An arginine in a helix stood out at this site on the Lactobacillus PTS sugar transporter subunit IIA, a charged landmark next to a glycine-rich loop and hydrophobic helix and strand surfaces. The binder was a 126-residue nanobody, numbered here sequentially and not by an antibody scheme.

Target sequence: MKIEEEYLRVKISKFSELKDCVINLTRKLEPSLSREEILADIKKRDEMGDGLVSTSILIIHVIDQKIKQDTIFYITLENKISYFSVSEKNDYQLAKVILLVINPKHNLTSANHLMNFIKNK

Starting nanobody: QVQLQESGGGLVQAGGSLRLSCAASGNTISGYSMGWYRQAPGKERELVASITIDNLAIYADSVKGRFTISRDNAKNTVYLQMNSLKPEDTAVYYCAAVRGGSNFRILGNPSGYDYWGQGTQVTVSS

Backbone model:
Amino acid sequence: MKIEEEYLRVKISKFSELKDCVINLTRKLEPSLSREEILADIKKRDEMGDGLVSTSILIIHVIDQKIKQDTIFYITLENKISYFSVSEKNDYQLAKVILLVINPKHNLTSANHLMNFIKNK
Amino acid sequence: QVQLQESGGGLVQAGGSLRLSCAASGNTISGYSMGWYRQAPGKERELVASITIDNLAIYADSVKGRFTISRDNAKNTVYLQMNSLKPEDTAVYYCAAVRGGSNFRILGNPSGYDYWGQGTQVTVSS
């Protein structure tokens, strides 16, 4: 199965709104996942290492066997938002978010735009 | 802490295939993102392919469609299947690892990997 890659821009002002955006995108993609399941999936994966890629880019992981269509969302934030990294014990201003919505049982072949998105400002 | 040992390099004619192996010891690779890098003489070390702990694979454009990265957590080994080899693929190939697959700062940048093998030479003759 081919991974889908989607770009979007969002206007949000704080991290709680980002969480709502992530849940909404994930539920549109996979309606069988509840809000609570999505938040638990994110928390479980973050316990293995946070997704802070740089001082301004965060990767959020929703890893769940219910996911039928593996998708990467490349999200540009129109306004930077504050994020506290527990692992680095520091505050950051996020400009970009990458949302990974993937089934751990799928064989993934390629995420061609991921590295370009991380490297581009 | 993990130790990495590459094998499977050698001399091959253009159009041929090789399968590189990277055997890990000291820890299981299931908690690590793994990658293959290569370095030709006079050039910087460059990404060939990476695979996250979530099985997301990323390839350099120059090898996409020809090379396949895979992992076998039961054998604690990462593979690079190289098909349709070209003289431009000639390089020393290195296996690399970093703990915690959510740290994507590392996947395309060799400075982001903490553990490296000694390398294996691949030479593709025309």
């Amino acid at each position: 199965m081919k991974i889908e890659e989607e770009y979007l821009r969002v206007k949000i002002s704080k991290f709680s709104e980002l969480k709502d955006c992530v849940i909404n995108l994930t539920r549109k993609l996979e309606p069988s996942l509840s809000r609570e399941e999505i938040l638990a999936d994110i928390k479980k994966r973050d316990e293995m290492g946070d997704g802070l890629v740089s001082t301004s880019i965060l990767i959020i992981h929703v890893i769940d066997q219910k996911i039928k269509q593996d998708t990467i969302f490349y999200i540009t934030l129109e306004n930077k938002i504050s994020y506290f990294s527990v692992s680095e014990k520091n505050d950051y201003q996020l400009a970009k978010v990458i949302l990974l919505v993937i089934n751990p049982k799928h064989n993934l072949t390629s995420a061609n735009h991921l590295m370009n998105f991380i490297k581009n400002k | 802490q993990v130790q990495l040992q590459e094998s499977g390099g050698g001399l091959v004619q253009a159009g041929g295939s090789l399968r590189l192996s990277c055997a890990a010891s000291g820890n299981t690779i299931s908690g690590y993102s793994m990658g293959w890098y290569r370095q030709a003489p006079g050039k910087e070390r460059e990404l060939v392919a990476s695979i996250t702990i979530d099985n997301l694979a990323i390839y350099a454009d120059s090898v996409k469609g020809r090379f396949t990265i895979s992992r076998d957590n039961a054998k604690n080994t990462v593979y690079l299947q190289m098909n349709s080899l070209k003289p431009e693929d000639t390089a020393v190939y290195y296996c690399a690892a970093v703990r915690g697959g959510s740290n994507f700062r590392i996947l395309g940048n060799p400075s982001g990997y903490d553990y490296w093998g000694q390398g294996t030479q691949v030479t593709v003759s025309s």

Every structure and binding outcome below was computed, and none was measured.

The arginine was target R45. In the starting model, the binder's CDR2 lay against it and reached across to target A111 and M115, while CDR3 met target V53, I59, E88, L100 and L114. Each trial was made on the running best and compared with it.

## Trial 1: L107Y

Binder L107, in CDR3, only grazed target M115. Binding-wise, the L107Y variant was predicted to be about unchanged, and it was not kept. The tyrosine settled against a hydrophobic patch of target V53, I59, L114, M115 and I118, while binder L56 lost contact with target A111. That loss, or the cost of putting a hydroxyl among nonpolar groups, may have offset the extra packing.

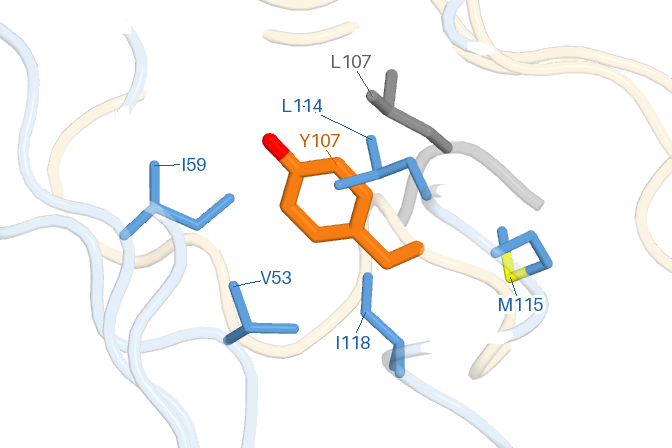
L107Y beside target V53, I59, L114, M115 and I118, with the old side chain gray, the new one orange and target residues blue. Only one of the repeated predictions is pictured each time, with dashes for its possible hydrogen bonds; the description keeps to bonds found in a majority of the models.

## Trial 2: I53S and D54L

In CDR2, binder I53 rested against target R45 and M48, and binder D54 formed a salt bridge with R45 and touched target I63. Under I53S and D54L, predicted binding was worse. The variant could not be placed reliably. Losing a hydrophobic contact or a charge pair could each explain this.

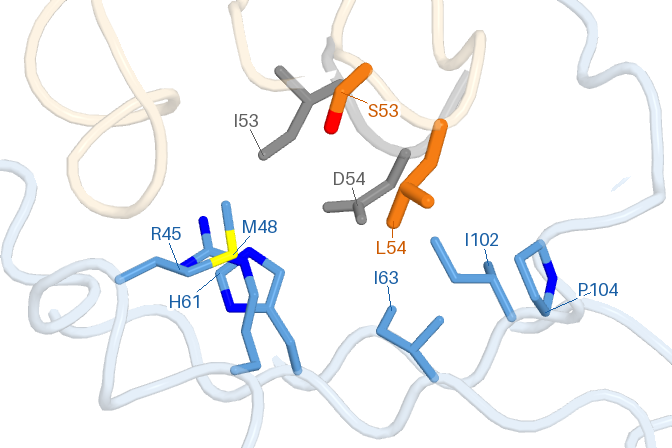
I53S and D54L near target R45, M48, H61 and I63.

## Trial 3: D54A and N55R

Binder D54 held the salt bridge to target R45, whereas its neighbour N55 only brushed target P104, H106 and L108. The D54A and N55R changes seemed to hurt predicted binding. No dependable pose emerged. The pair removed a negative charge and added a positive one near the target's arginine, plausibly a poor exchange.

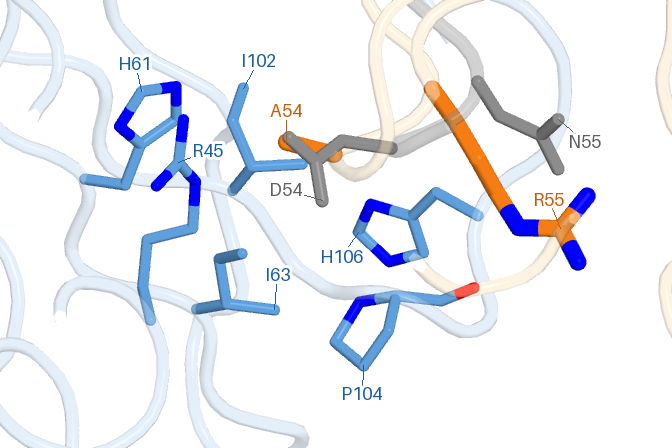
D54A and N55R near target R45, I63, P104 and H106.

## Trial 4: S102Y

Binder S102, in CDR3, made only faint contact with target R45 and D50. Variant S102Y was predicted to be roughly affinity-preserving and was not carried forward. The ring lay against target V53, I59 and H61, and these new contacts do not explain the lack of gain.

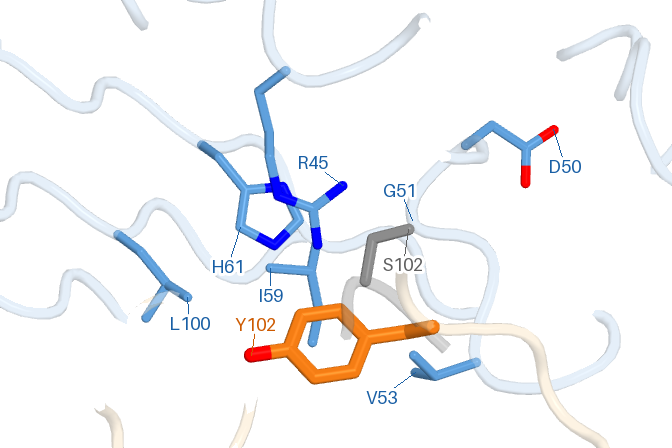
S102Y among target R45, D50, V53, I59 and H61.

## Trial 5: D54K

This change reversed the charge of binder D54, the partner of target R45. The D54K variant was dropped, as it was predicted to bind worse. Its position on the target was uncertain. With nothing else altered, the loss belonged to position 54, probably because lysine would repel the arginine that aspartate attracted.

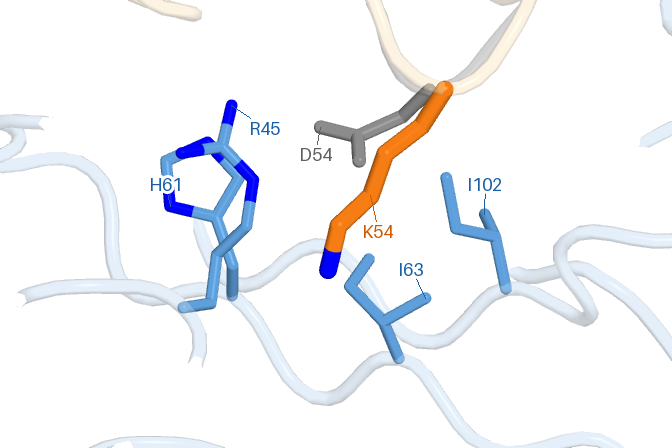
D54K, laid onto the earlier design's pose, near target R45, H61, I63 and I102.

## Trial 6: D54I

Binder D54 touched target I63 as well as R45, and here it became a hydrophobic residue. Binding-wise, the D54I variant was predicted to be impaired. The model found no convincing placement. Isoleucine brings no repelling charge, so simply losing the carboxylate may have been enough to do harm.

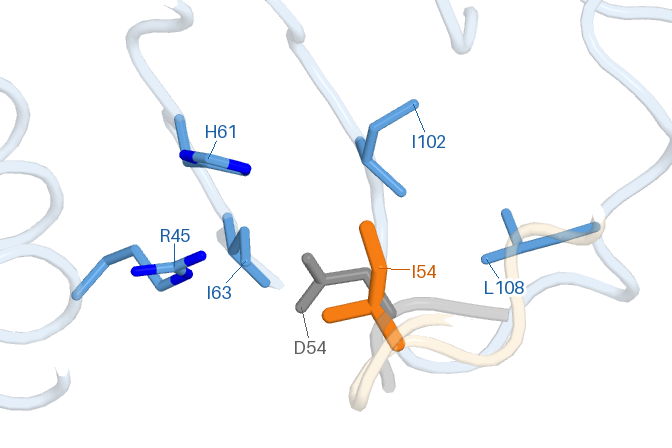
D54I near target R45, H61, I63 and I102.

## Trial 7: S102Q and F104V

Binder S102 skimmed target R45 and D50, and binder F104 lay against target I59, L100 and L114. Under S102Q and F104V, predicted binding was essentially unaffected, and neither was kept. The glutamine made light contacts with target R45, the G49 to L52 loop and S87, and the valine rested on target V53. Binder framework residue K64 gained a hydrogen bond to the backbone of target N112. The phenylalanine's original contacts were apparently dispensable or compensated.

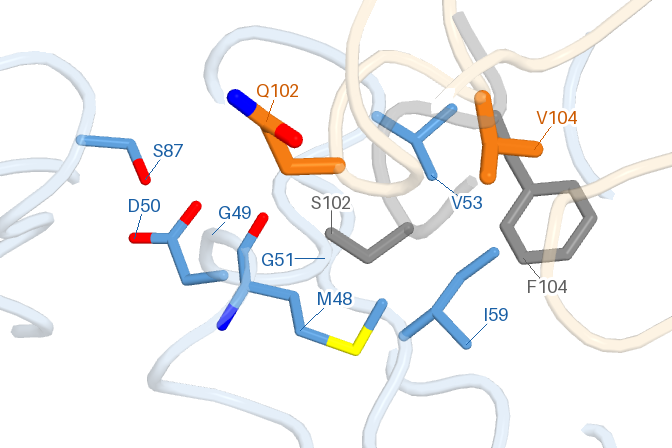
S102Q and F104V near target G49, D50, V53, I59 and S87.

## Trial 8: S102R and G108S

Both binder residues were at the margin of the interface, S102 near target R45 and D50, and G108 near target M115. The S102R and G108S changes seemed to help predicted binding, and the variant became the running best.

The arginine lay against target G49 and formed a salt bridge with target E88, while the serine only grazed target V53. Binder K64 again bonded to the backbone of target N112. A long, positive side chain suits this acidic corner and was the likelier contributor, although neither change was tested alone.

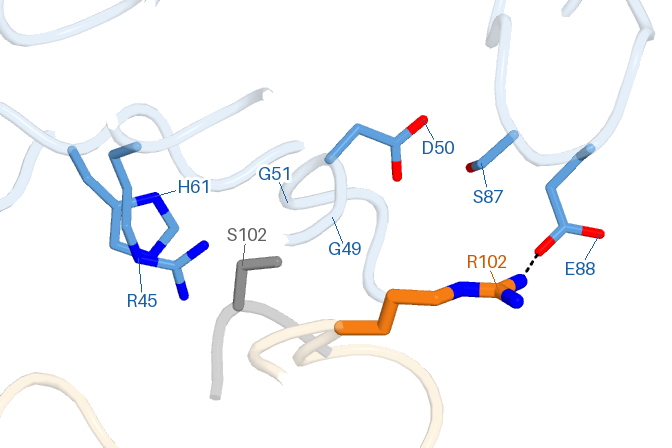
S102R near target G49, D50, S87 and E88.

## Trial 9: D54G and F104I

In the new running best, binder D54 still paired with target R45, but binder F104 only brushed target L52 and V53. The variant with D54G and F104I was predicted to be strongly affinity-lowering. It had no trustworthy pose. Earlier results made the missing aspartate the main suspect, though the isoleucine may have contributed.

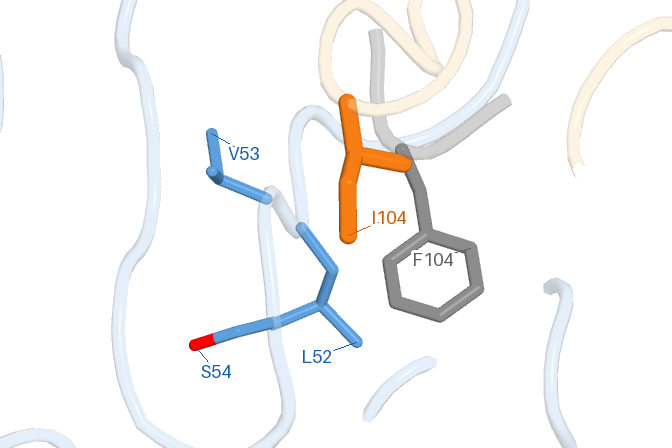
F104I beside target L52, V53 and S54.

## Trial 10: I53M and A57W

Binder I53 touched target M48. Binder A57 sat against target L108 and made backbone-to-backbone hydrogen bonds with target T109 and A111. The I53M and A57W variant was dropped, with far worse predicted binding. It could not be docked with confidence. Backbone pairing needs a close approach, which tryptophan may have obstructed, but the methionine could also have been responsible.

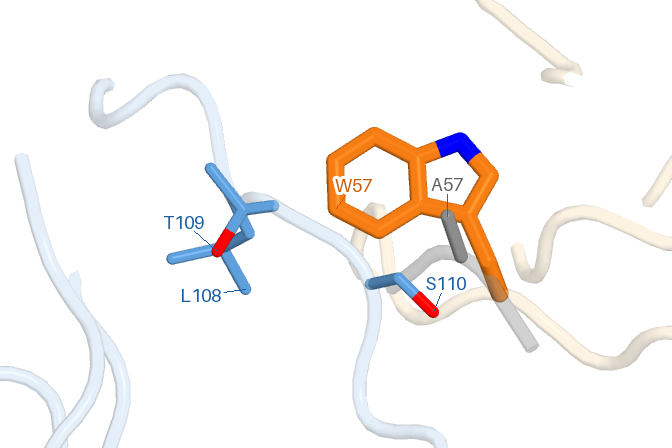
A57W beside target L108, T109 and S110.

## Trial 11: R102W

Binder R102 lay against target G49 and bridged to target E88. Binding-wise, the R102W variant was predicted to be severely impaired. No reliable arrangement was found. This single change showed that position 102 mattered in this design. Tryptophan could not keep the salt bridge, and its broad ring may have fitted poorly against the loop.

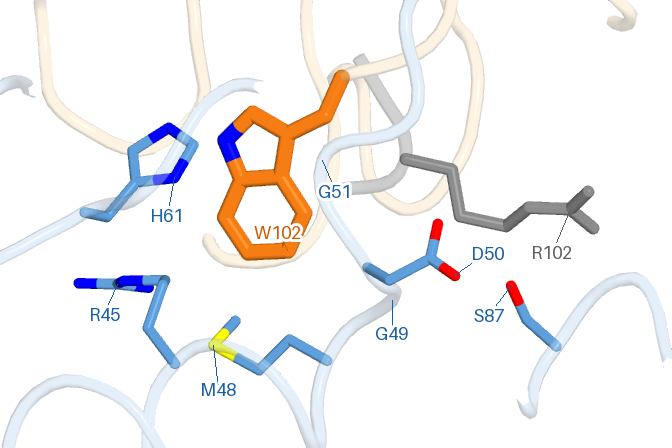
R102W near target M48, G49, D50 and S87.

## Trial 12: L56F and F104M

Binder L56 nestled against target L100, T109 and A111, while binder F104 lightly touched target L52 and V53. Under L56F and F104M, predicted binding was worse. The pose was too uncertain to read contacts from. A rigid ring may have crowded the leucine's niche, though the two changes could not be separated.

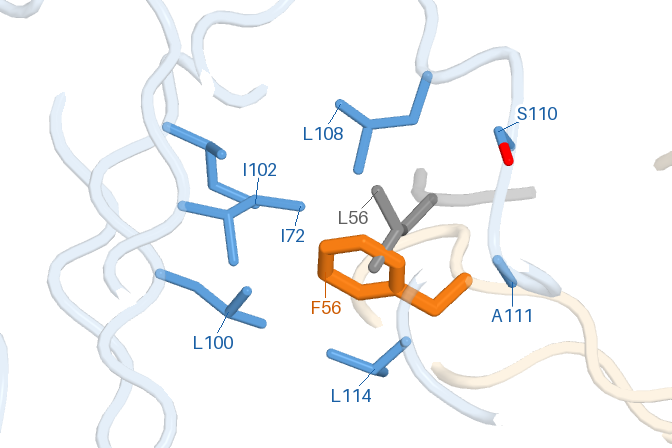
L56F among target L100, L108, A111 and L114.

## Trial 13: D54E and G101E

Binder D54 paired with target R45, and binder G101 hydrogen-bonded through its backbone to R45 and to the backbone of target M48. The D54E and G101E changes seemed to hurt predicted binding badly. The model gave no firm placement. Keeping a negative charge at 54 was not enough in this pair: glutamate may have been too long, or a side chain at 101 may have disturbed the backbone bonds.

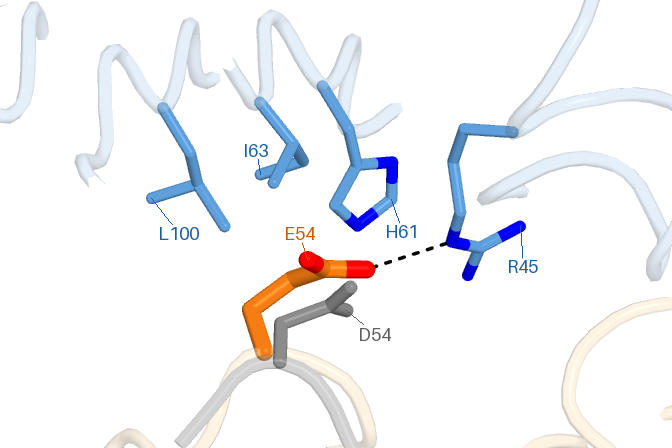
D54E near target R45, H61, I63 and L100.

## Trial 14: D54L and G101A

The same binder residues, D54 with its salt bridge to target R45 and G101 with its backbone bonds to target R45 and M48, now became nonpolar. The variant with D54L and G101A was predicted to be strongly affinity-lowering. Its pose was again unresolved. Glycine allows tight approaches that even alanine can block, but the aspartate was lost too, so the glycine's importance remained unproven.

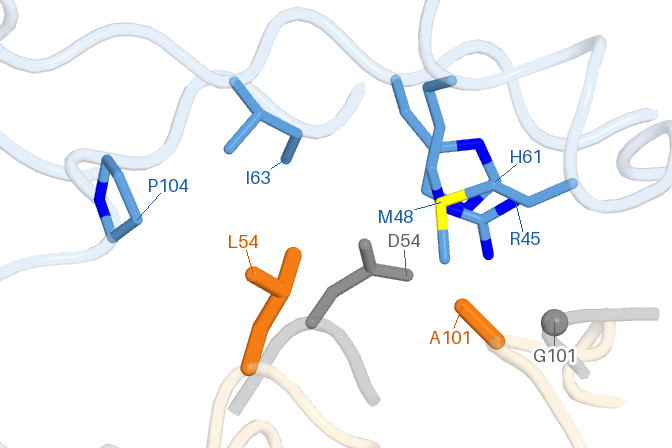
D54L and G101A, laid onto the earlier design's pose, near target R45, M48, H61 and I63.

## Trial 15: L107F

Binder L107 only skimmed target L114, M115 and I118. The L107F variant was a keeper, predicted to bind better, and became the running best. The ring lay against those residues and target V53 and I59. Binder R102 also gained contact with target S87, and binder N103 met target G51 and formed a backbone-to-backbone hydrogen bond with target D50.

Filling the hydrophobic patch probably seated the rest of CDR3. Tyrosine had reached the same patch without benefit, perhaps because of its hydroxyl or because that design lacked R102 and S108.

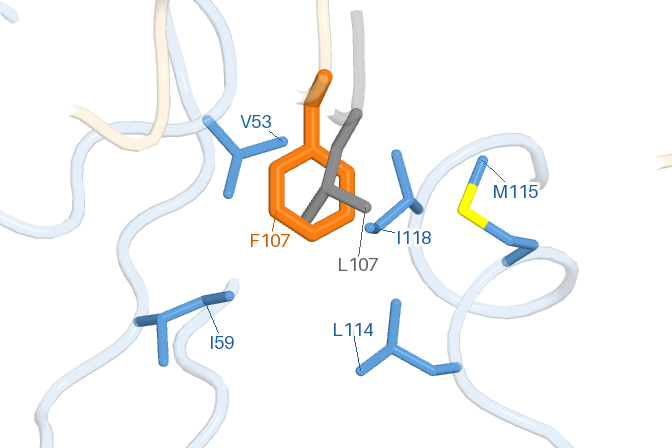
L107F beside target V53, I59, L114, M115 and I118.

## Trial 16: D54Q and R102S

Binder D54 and R102 formed salt bridges with target R45 and E88 respectively, and R102 also touched target G49 and S87. Binding-wise, the D54Q and R102S variant was predicted to be greatly impaired. The glutamine lay against target I63 and I102, and the serine kept only faint contacts around target G49 and E88. Binder N103 lost its backbone bond to target D50. Removing both charge pairs probably accounted for the drop, in unknown shares.

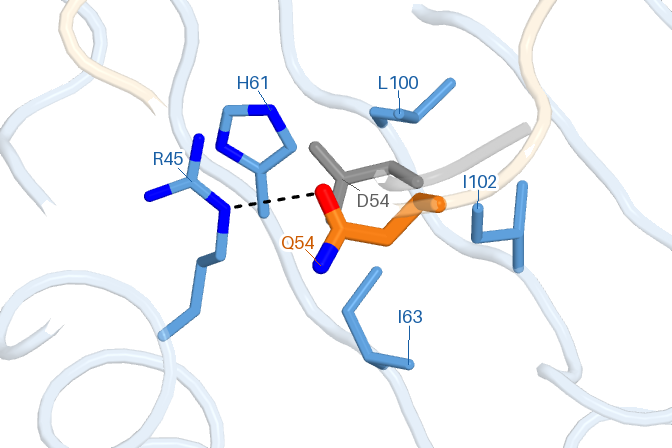
D54Q near target R45, H61, I63 and I102.

## Trial 17: N103L and F104W

Binder N103 touched target G51 and paired with the backbone of target D50. Binder F104 now paired with the backbone of target L52 and lay against target L52, V53, S54 and E88. Under N103L and F104W, predicted binding was better, and the variant became the running best.

Both residues kept those interactions. The leucine added target V53, I59 and H61, the tryptophan added target T55 and Y92, and binder D54 gained contact with target H61 and I63. The larger nonpolar surfaces probably covered more of the target without disturbing the backbone pairing, and the credit belonged to the pair.

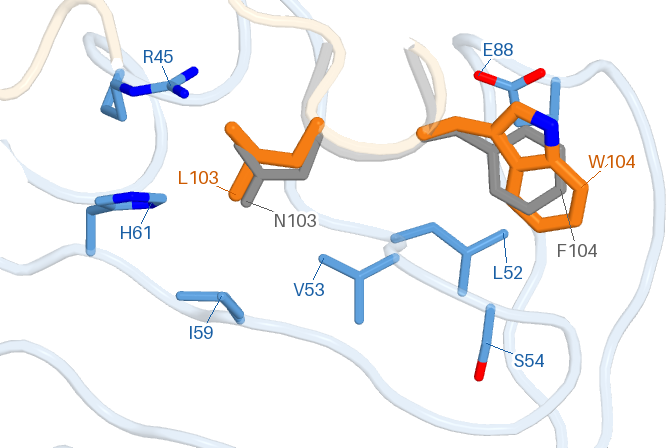
N103L and F104W near target L52, V53, S54, I59, H61 and E88.

## Trial 18: N55V and F107W

Binder N55 grazed target L108, and binder F107 rested on target V53, L114, M115 and I118. The N55V and F107W changes seemed to hurt predicted binding greatly. The valine still only grazed L108, while the tryptophan gained target I59 and lost M115. Binder R102 gained a hydrogen bond to the backbone of target S87, but binder D54 lost its contact and hydrogen bond with target H61, and binder L103 lost its backbone bond to target D50. The larger ring may have shifted both loops, although the valine could not be excluded.

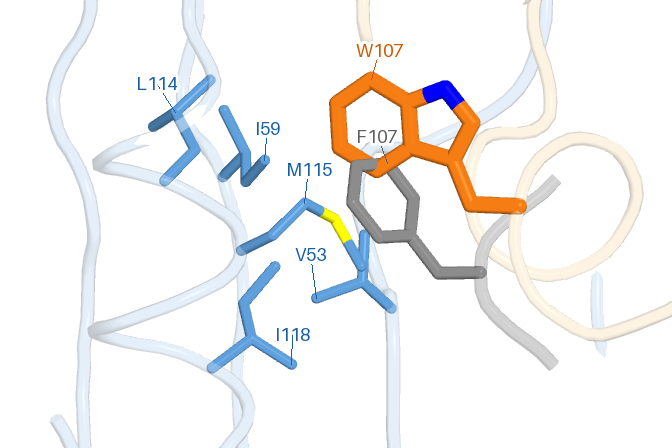
F107W beside target V53, I59, L114, M115 and I118.

## The overall best and what the target wanted

The overall best came from trial 17 and carried S102R, N103L, F104W, L107F and G108S, all in CDR3. It was predicted to bind far better than the starting design, with moderate confidence in the modelled interface.

Final nanobody: QVQLQESGGGLVQAGGSLRLSCAASGNTISGYSMGWYRQAPGKERELVASITIDNLAIYADSVKGRFTISRDNAKNTVYLQMNSLKPEDTAVYYCAAVRGGRLWRIFSNPSGYDYWGQGTQVTVSS

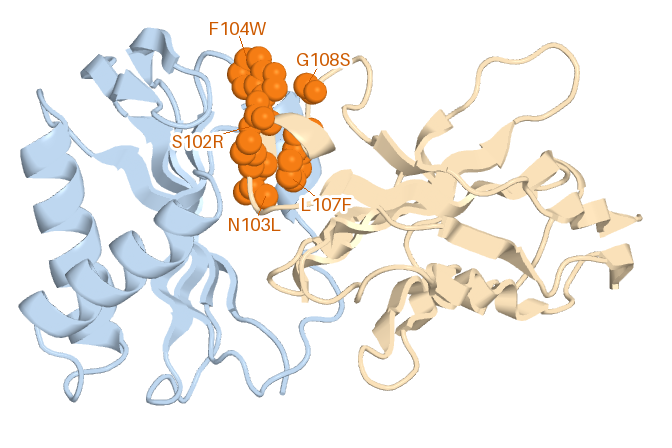
The final complex, with the target pale blue, the binder pale orange and the side chains that differ from the start as orange spheres.

The predictions favored a charge pair on each of two binder loops: aspartate at 54, facing target R45 and H61, and arginine at 102, facing target E88. Every variant that replaced D54 fared worse, as did both that replaced R102.

They also favored CDR3 running along the target's M48 to L52 loop, with backbone bonds from binder G101, L103 and W104. Leucine at 103 and tryptophan at 104 together extended the packing around target V53, and phenylalanine at 107 suited the patch of target V53, L114, M115 and I118. Binder I53, L56 and I58 supplied hydrophobic contacts to target M48, L114 and M115, while framework D61 and K64 made polar contacts with target K119 and N112.

Extra bulk was not generally rewarded. The predictions argued against tryptophan at binder 102 and, less certainly because these came in paired changes, against tryptophan at 57 or 107, phenylalanine at 56 and any side chain at 101. They favored added hydrophobic surface only where the salt bridges and backbone pairing survived.